# Substitutions at the interface of a minibinder for an ester cyclase

A phenylalanine in a loop is the only aromatic residue of the site examined here, on an ester cyclase from Mycobacteriaceae. Every structure and outcome below is a prediction, and none rests on a binding measurement.

Target sequence: MASTRAELEDLYRRYLNACNDHDIDRMSTFYSGAIRVNDSPMPPGAVAEQFAPIFAAFPDWRWEVRGLAIDGDLISLRFEVGGTHLGTFAGVPGTNRRVSIPEFTIYRVEDQLFADVWDLSDMTSLLAQISH

Starting binder, a minibinder of 93 residues: MREKVREILKDFFEKALNGFGLYGNYDVAYEVYEIIIGKKPSPEAIVNVYDRLREDAVEVIEATEEGEDFSEVVEEILEELIEEIIEEDEEEN

Folding the sequences together gives this model.
């Protein structure tokens, strides 16, 4: 049974709230057991744990939605993401600098769970901003 | 140098086998580059090593599923990785 647009908007809003609360356990509940990230299978716990280094280094890391489109079972997001560099990330101890980068994500939803995630973020820019 | 990178890669790929995917982080890429080259990587170098390690993790998983020996696959990757990182550093200078 396919999800309605309203159901997908609600699903995504709840997921985004978990992300911005840095609640890795709650985030993991949104992933299918067969989830693929950028076409690679990953256990849901591993998907969620990818965020731990970001949350540790940027305790105020936040996703700000700049565009959202829903078509069929796909949710497409354009974000501005960032925070304050307070912990070690990529070998660089906290600099107190604020960073901001674009991120684009497409989710494919199946049975009210994310079954595919395609993500691209400007990590080169992030690393340049903390390296000066 | 080679021995330390081997230890890092084995740990990284064992985690990939248990939690497959892009379970690398940029700290691993930074550490591998710094040990091989002896200096801090540029942002581009970190991203390049990170992307390469992601591809390597897929290779390790596929090869071990086909029955190849984990340690032998990692050794092959180690040799190729060292060569590629050195070449990329030389191109930047």
């Amino acid at each position: 049974m396919a999800s309605t647009r309203a159901e997908l908007e609600d699903l995504y809003r709840r997921y985004l709230n978990a992300c911005n609360d840095h609640d890795i356990d709650r985030m993991s509940t949104f992933y299918s057991g067969a989830i693929r990230v950028n076409d690679s299978p990953m256990p849901p716990g591993a998907v969620a744990e990818q965020f731990a280094p970001i949350f540790a280094a940027f305790p105020d890391w936040r996703w700000e939605v700049r565009g959202l489109a829903i078509d069929g079972d796909l949710i497409s997001l354009r974000f501005e993401v960032g925070g304050t560099h307070l912990g070690t990330f990529a070998g660089v101890p906290g600099t107190n600098r604020r960073v901001s980068i674009p991120e684009f994500t497409i989710y494919r939803v199946e049975d009210q769970l994310f079954a595919d995630v395609w993500d691209l973020s400007d990590m080169t820019s992030l690393l340049a901003q903390i390296s000066h | 140098m080679r021995e330390k990178v081997r230890e890092i890669l084995k740990d990284f790929f064992e985690k990939a086998l248990n939690g497959f995917g892009l379970y690398g982080n940029y700290d691993v890429a930074y550490e591998v580059y710094e040990i091989i080259i002896g200096k801090k990587p540029s942002p581009e170098a970190i991203v390049n090593v990170y992307d390469r390690l992601r591809e390597d993790a897929v290779e390790v998983i596929e090869a071990t599923e086909e029955g190849e020996d984990f340690s032998e696959v990692v050794e092959e990757i180690l040799e190729e990785l060292i060569e590629e990182i050195i070449e990329e550093d030389e191109e930047e200078n």

Initially, binder helix 2 meets the loop that holds target Phe89, while helix 3 lies against target Thr124, Leu127 and Ala128. Each variant is made from, and compared with, the best design so far, called the working design. Substituted residues always belong to the binder.

## 1. Positions 20, 43 and 44

This variant has tryptophan in place of Phe20, lysine in place of Pro43 and phenylalanine in place of Glu44. Phe20 grazes target Pro43, binder Pro43 rests on target Leu127 and Ala128, and Glu44 on target Thr124.

It is inferior by the score, and its placement is uncertain. A charged lysine may suit the nonpolar patch poorly.

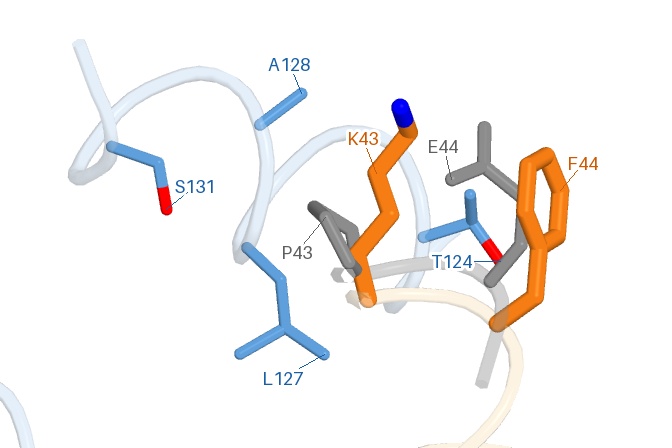
Lysine in place of Pro43 and phenylalanine in place of Glu44 near target Thr124, Leu127 and Ala128, with old side chains gray, new ones orange and target residues blue. Throughout, dashed lines are the polar contacts of just the one model drawn; only those that persist from model to model count as bonds in the text.

## 2. Positions 20, 27 and 46

Methionine appears in place of both Phe20 and Ile46, and asparagine in place of Asp27. Phe20 brushes target Pro43, Ile46 contacts target Leu127, and Asp27 hydrogen-bonds to the backbone of target Ala90 and Gly91.

The set is predicted to be tolerated, without gain, and is not retained. In a shifted pose, Met20 has no steady contact, Asn27 keeps the bond to target Ala90, and Met46 touches target Ala90 and Leu127. Similar side-chain chemistry probably preserves the fit.

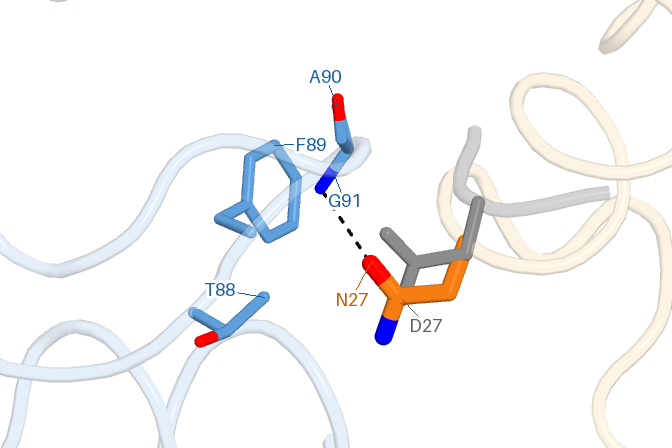
Asparagine in place of Asp27 beside target Ala90 and Gly91.

## 3. Positions 43, 47 and 54

The substitutions are methionine in place of Pro43, isoleucine in place of Val47 and glutamate in place of Arg54. Pro43 lies on target Leu127 and Ala128, Val47 on target Thr124, and Arg54 skims target Asn38.

They are predicted to be damaging, and no reliable pose emerges. Methionine is nonpolar, so proline's compact, rigid shape may matter beyond its hydrophobicity.

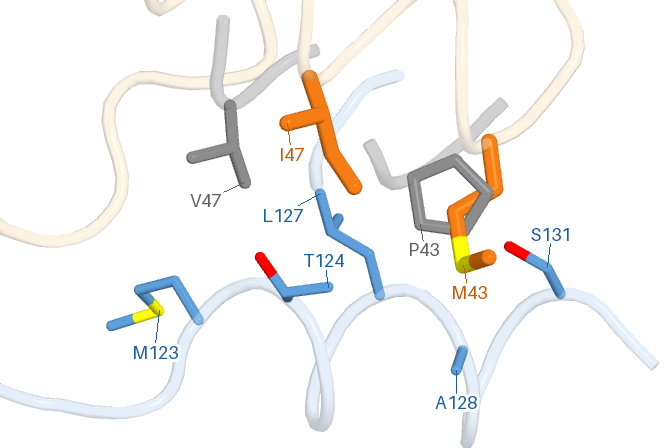
Methionine in place of Pro43 and isoleucine in place of Val47 near target Thr124, Leu127 and Ala128.

## 4. Positions 16, 20 and 27

Here phenylalanine stands in place of Ala16, lysine in place of Phe20 and asparagine in place of Asp27. Ala16 has no lasting contact, Phe20 grazes target Pro43, and Asp27 bonds to the backbone of target Ala90 and Gly91.

Superior by the score, this becomes the working design. Phe16 covers target Pro43 and Ala46, Lys20 brushes target Glu49, and Asn27 bonds to target Ala90. Binder Leu22 also gains contact with target Glu49. The ring's burial of nonpolar surface is a plausible cause, though it is not tested alone.

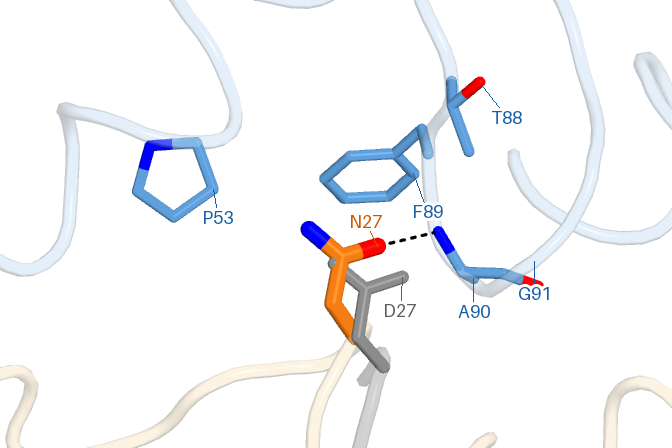
Asparagine in place of Asp27 near target Phe89, Ala90 and Gly91.

## 5. Positions 26, 44 and 58

This variant carries arginine in place of Tyr26, alanine in place of Glu44 and proline in place of Val58. Tyr26 lies against target Phe89 and Met123, Glu44 meets target Thr124, and Val58 skims target Ser40.

The combination is predicted to be severely damaging, leaving the pose unresolved. Arginine brings charge to a hydrophobic patch and proline can disrupt helix 3, so either could be responsible.

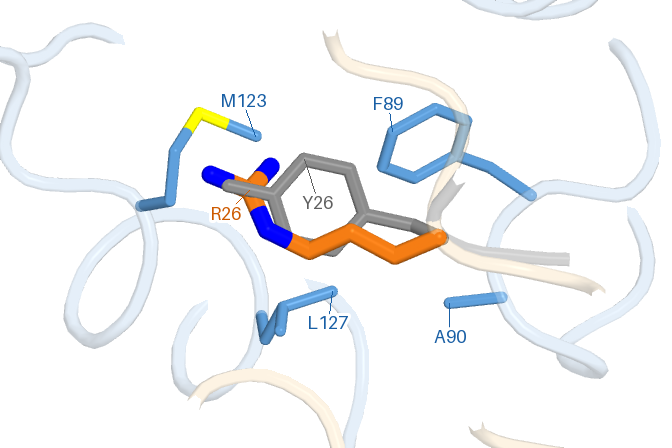
Arginine in place of Tyr26, laid onto the earlier pose beside target Phe89 and Met123.

## 6. Position 22

The sole substitution is glycine in place of Leu22, a loop residue pressed against target Glu49, Gln50 and Pro53.

The variant is far superior by the score and is carried forward. Gly22 only brushes the target, but neighboring Tyr23 now contacts target Val37 and Val47 and hydrogen-bonds to target Gln50. Removing leucine from a largely polar surface, with glycine's added backbone freedom, probably lets the loop settle.

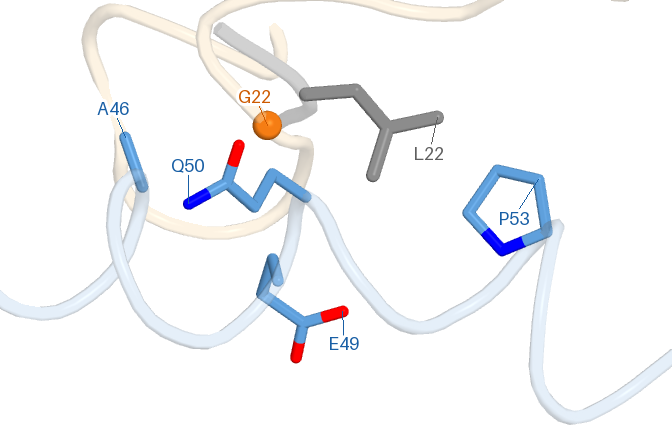
Glycine in place of Leu22 near target Glu49, Gln50 and Pro53.

## 7. Positions 21, 40 and 55

Alanine comes in place of Gly21, glutamate in place of Lys40 and lysine in place of Glu55. Only Gly21 reaches the target, grazing its Ala46 and Glu49.

By the score, the result is inferior. The substituted positions contact the target as before, while binder Val58 gains target Ser40 and binder Glu44 loses target Thr124. These contacts offer no clear explanation.

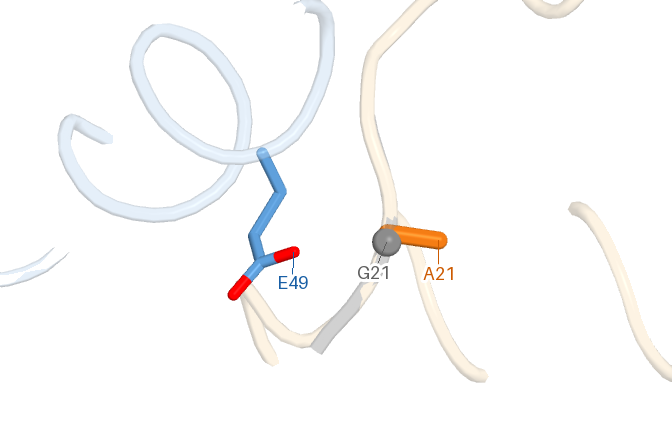
Alanine in place of Gly21 beside target Glu49.

## 8. Positions 23, 25 and 50

The variant has leucine in place of Tyr23, methionine in place of Asn25 and arginine in place of Tyr50. Tyr23 contacts target Val37, Met42 and Val47 and bonds to target Gln50. Asn25 brushes target Pro53, and Tyr50 target Gln50.

These substitutions are predicted to be tolerated, and the working design stands. Leu23 merely grazes target Pro53, and Arg50 has no steady partner. New hydrogen bonds may compensate: the Met25 backbone to target Gln50, and binder Gly19 and Arg54 to the backbone of target Ala46 and Val37, respectively.

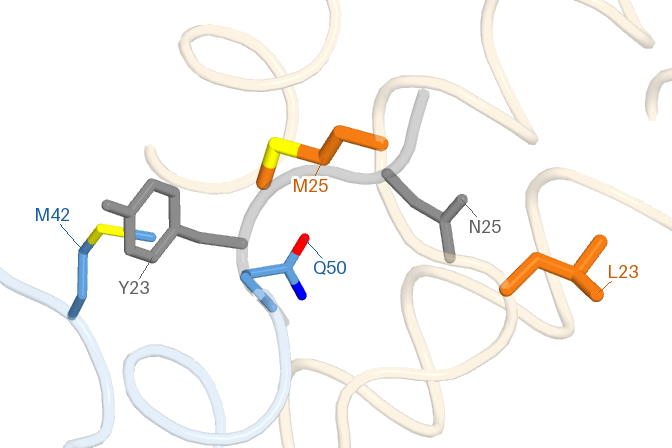
Leucine in place of Tyr23 and methionine in place of Asn25 near target Met42 and Gln50, with the old binder laid onto the new pose.

## 9. Positions 27, 30 and 54

Serine is introduced in place of Asn27, phenylalanine in place of Tyr30 and valine in place of Arg54. Asn27 bonds to target Ala90, Tyr30 covers target Ala90 and Gly91, and Arg54 skims target Asn38 and Met42.

The outcome is far inferior by the score. Ser27 and Phe30 still engage the target loop, but Val54 loses contact. Binder Tyr23 gives up target Val37 and its bond to target Gln50, and binder Ile46 leaves target Ala90, suggesting an indirect cost.

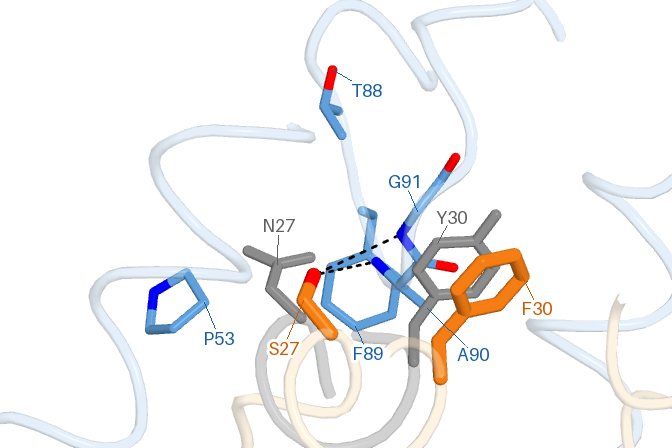
Serine in place of Asn27 and phenylalanine in place of Tyr30 beside target Ala90 and Gly91.

## 10. Positions 21, 22 and 23

The loop receives methionine in place of both Gly21 and Tyr23, and leucine in place of Gly22. Both glycines graze target Ala46 and Glu49, while Tyr23 spans target Val37, Met42, Val47 and Gln50.

This is predicted to be highly damaging. Leu22 again presses on target Glu49 and Pro53, and Met23 keeps only target Met42. Reversing the substitution of variant 6 probably accounts for much of the loss.

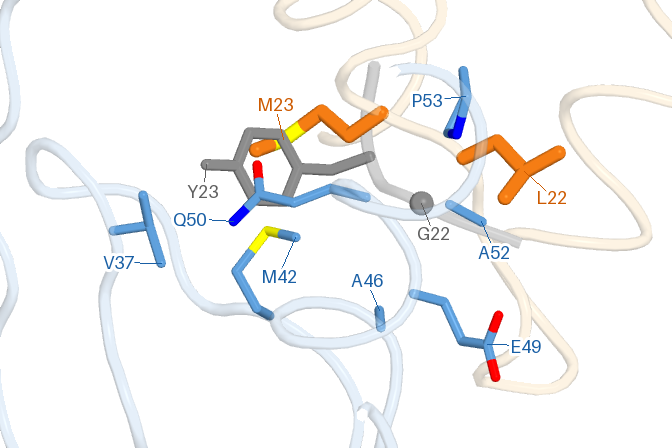
Methionine in place of Tyr23 and leucine in place of Gly22 near target Met42, Glu49 and Pro53.

## 11. Positions 20, 30 and 61

The substitutions are glutamine in place of Lys20, histidine in place of Tyr30 and phenylalanine in place of Ile61. The old residues respectively brush target Glu49, cover target Ala90 and Gly91, and contact target Pro43.

The variant is about level by the score and is not kept. Gln20 and His30 preserve the earlier contacts, and Phe61 spreads over target Pro41, Met42 and Pro43. Binder Tyr23 now bonds to target Gln50 through its backbone. The broader coverage at position 61 brings no evident benefit.

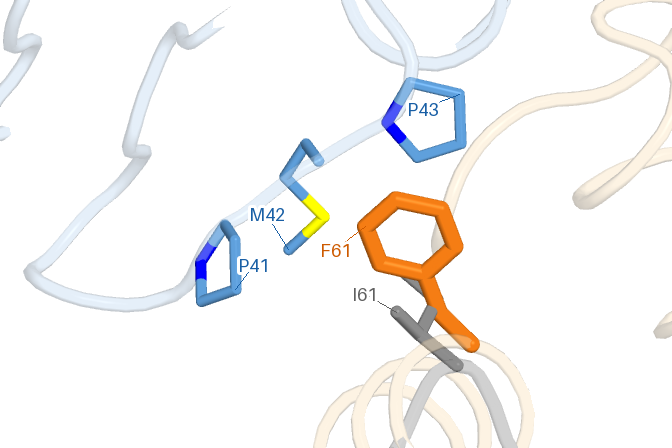
Phenylalanine in place of Ile61 beside target Pro41, Met42 and Pro43.

## 12. Positions 16, 30 and 44

Tyrosine stands in place of Phe16, phenylalanine in place of Tyr30 and leucine in place of Glu44. Phe16 lies on target Met42, Pro43 and Ala46, Tyr30 on target Ala90 and Gly91, and Glu44 on target Thr124.

Together they are predicted to be strongly damaging. Both rings keep their partners and Leu44 only skims target Thr124, so the contacts explain little. Phe30 recurs from variant 9, hinting that this position prefers a ring with a polar group.

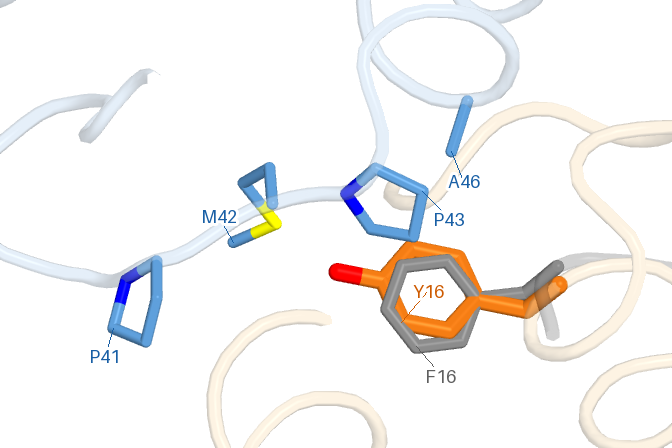
Tyrosine in place of Phe16 near target Met42, Pro43 and Ala46.

## 13. Positions 27, 43 and 54

This variant has threonine in place of Asn27, valine in place of Pro43 and asparagine in place of Arg54. Asn27 bonds to target Ala90, Pro43 rests on target Leu127 and Ala128, and Arg54 grazes target Asn38 and Met42.

It proves far inferior by the score, with no dependable pose. As in variants 1 and 3, binder Pro43 is gone, which implicates it without isolating it.

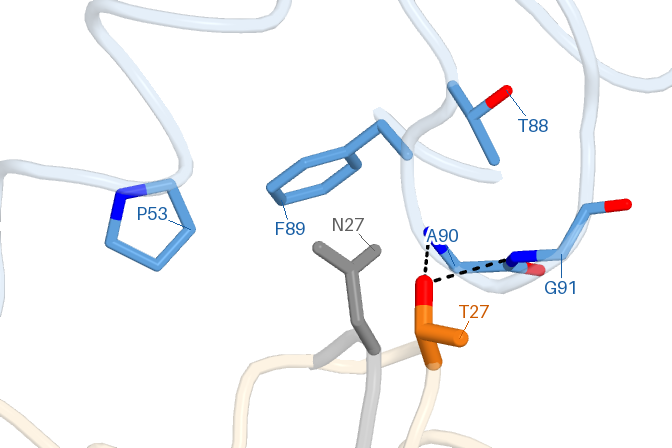
Threonine in place of Asn27 near target Ala90 and Gly91.

## 14. Positions 16, 46 and 61

Histidine appears in place of Phe16, tyrosine in place of Ile46 and lysine in place of Ile61. Phe16 and Ile61 both contact target Pro43, and Ile46 meets target Ala90 and Leu127.

The set is predicted to be very damaging, and the binder cannot be placed reliably. Polar groups may suit the nonpolar patch poorly, and tyrosine may be too bulky at position 46.

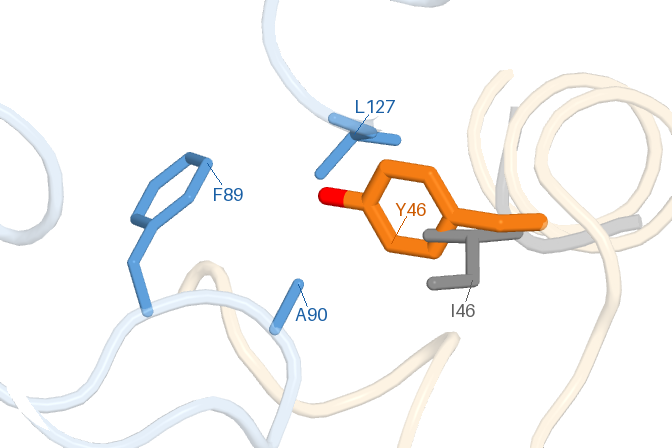
Tyrosine in place of Ile46, laid onto the earlier pose near target Phe89, Ala90 and Leu127.

## 15. Positions 22, 44 and 58

Leucine comes in place of Gly22, and asparagine in place of both Glu44 and Val58. Gly22 brushes target Ala46, Glu49 and Gln50, Glu44 contacts target Thr124, and Val58 skims target Ser40 and Met42.

By the score, the variant is far inferior. Asn58 bonds to target Ser40, but binder Phe16 loses target Pro43 and Ala46, and binder Tyr23 loses target Val37. Leu22 again seems to keep this region from seating.

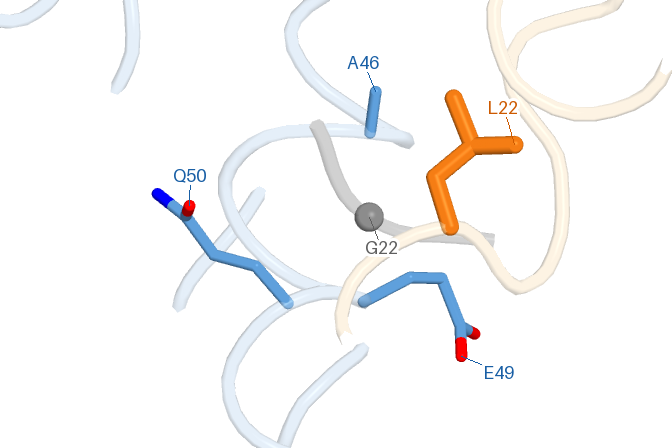
Leucine in place of Gly22 near target Ala46, Glu49 and Gln50.

## 16. Positions 58, 61 and 72

The variant carries serine in place of Val58, leucine in place of Ile61 and aspartate in place of Glu72. Val58 grazes target Ser40 and Met42, Ile61 contacts target Pro43, and Glu72 has no steady partner.

The substitutions are predicted to be advantageous and are kept. Ser58 and Leu61 touch the target only lightly, Asp72 stays out of contact, and binder Asn25 gains target Pro53. The contacts do not reveal which substitution helps.

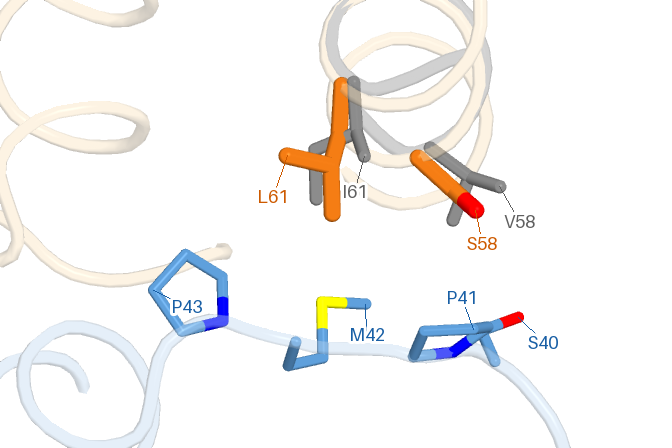
Leucine in place of Ile61 and serine in place of Val58 beside target Ser40, Pro41, Met42 and Pro43.

## The final design

Variant 16 is the best overall, far superior to the start by the score and with a confidently predicted interface. It accumulates Phe16, Lys20, Gly22, Asn27, Ser58, Leu61 and Asp72.

Final sequence: MREKVREILKDFFEKFLNGKGGYGNYNVAYEVYEIIIGKKPSPEAIVNVYDRLREDASEVLEATEEGEDFSDVVEEILEELIEEIIEEDEEEN

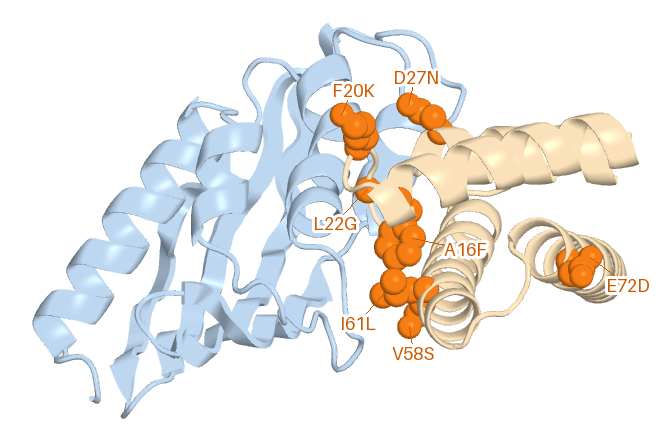
The final complex, with the target pale blue, the binder pale orange and side chains that differ from the start as orange spheres.

## What the predictions favor

The predictions favor nonpolar cover for two target patches. Binder Phe16 lies over target Met42, Pro43 and Ala46, while binder Tyr26, Pro43, Ile46 and Val47 share the surface running from target Phe89 and Ala90 to Met123, Thr124, Leu127 and Ala128. The target backbone at Ala90 suits a hydrogen-bonding side chain at binder position 27 and a polar ring, tyrosine or histidine, at 30.

The clearest preference is for glycine over leucine at binder position 22. It accompanies the seating of binder Tyr23 against target Val37, Met42, Val47 and Gln50, although other hydrogen bonds may make up for that tyrosine.

The predictions discourage bulk at binder position 22, charge against the nonpolar patches, proline within helix 3, and replacement of binder Pro43, Glu44 or Arg54. Apart from position 22, these preferences come from combined substitutions and remain tentative.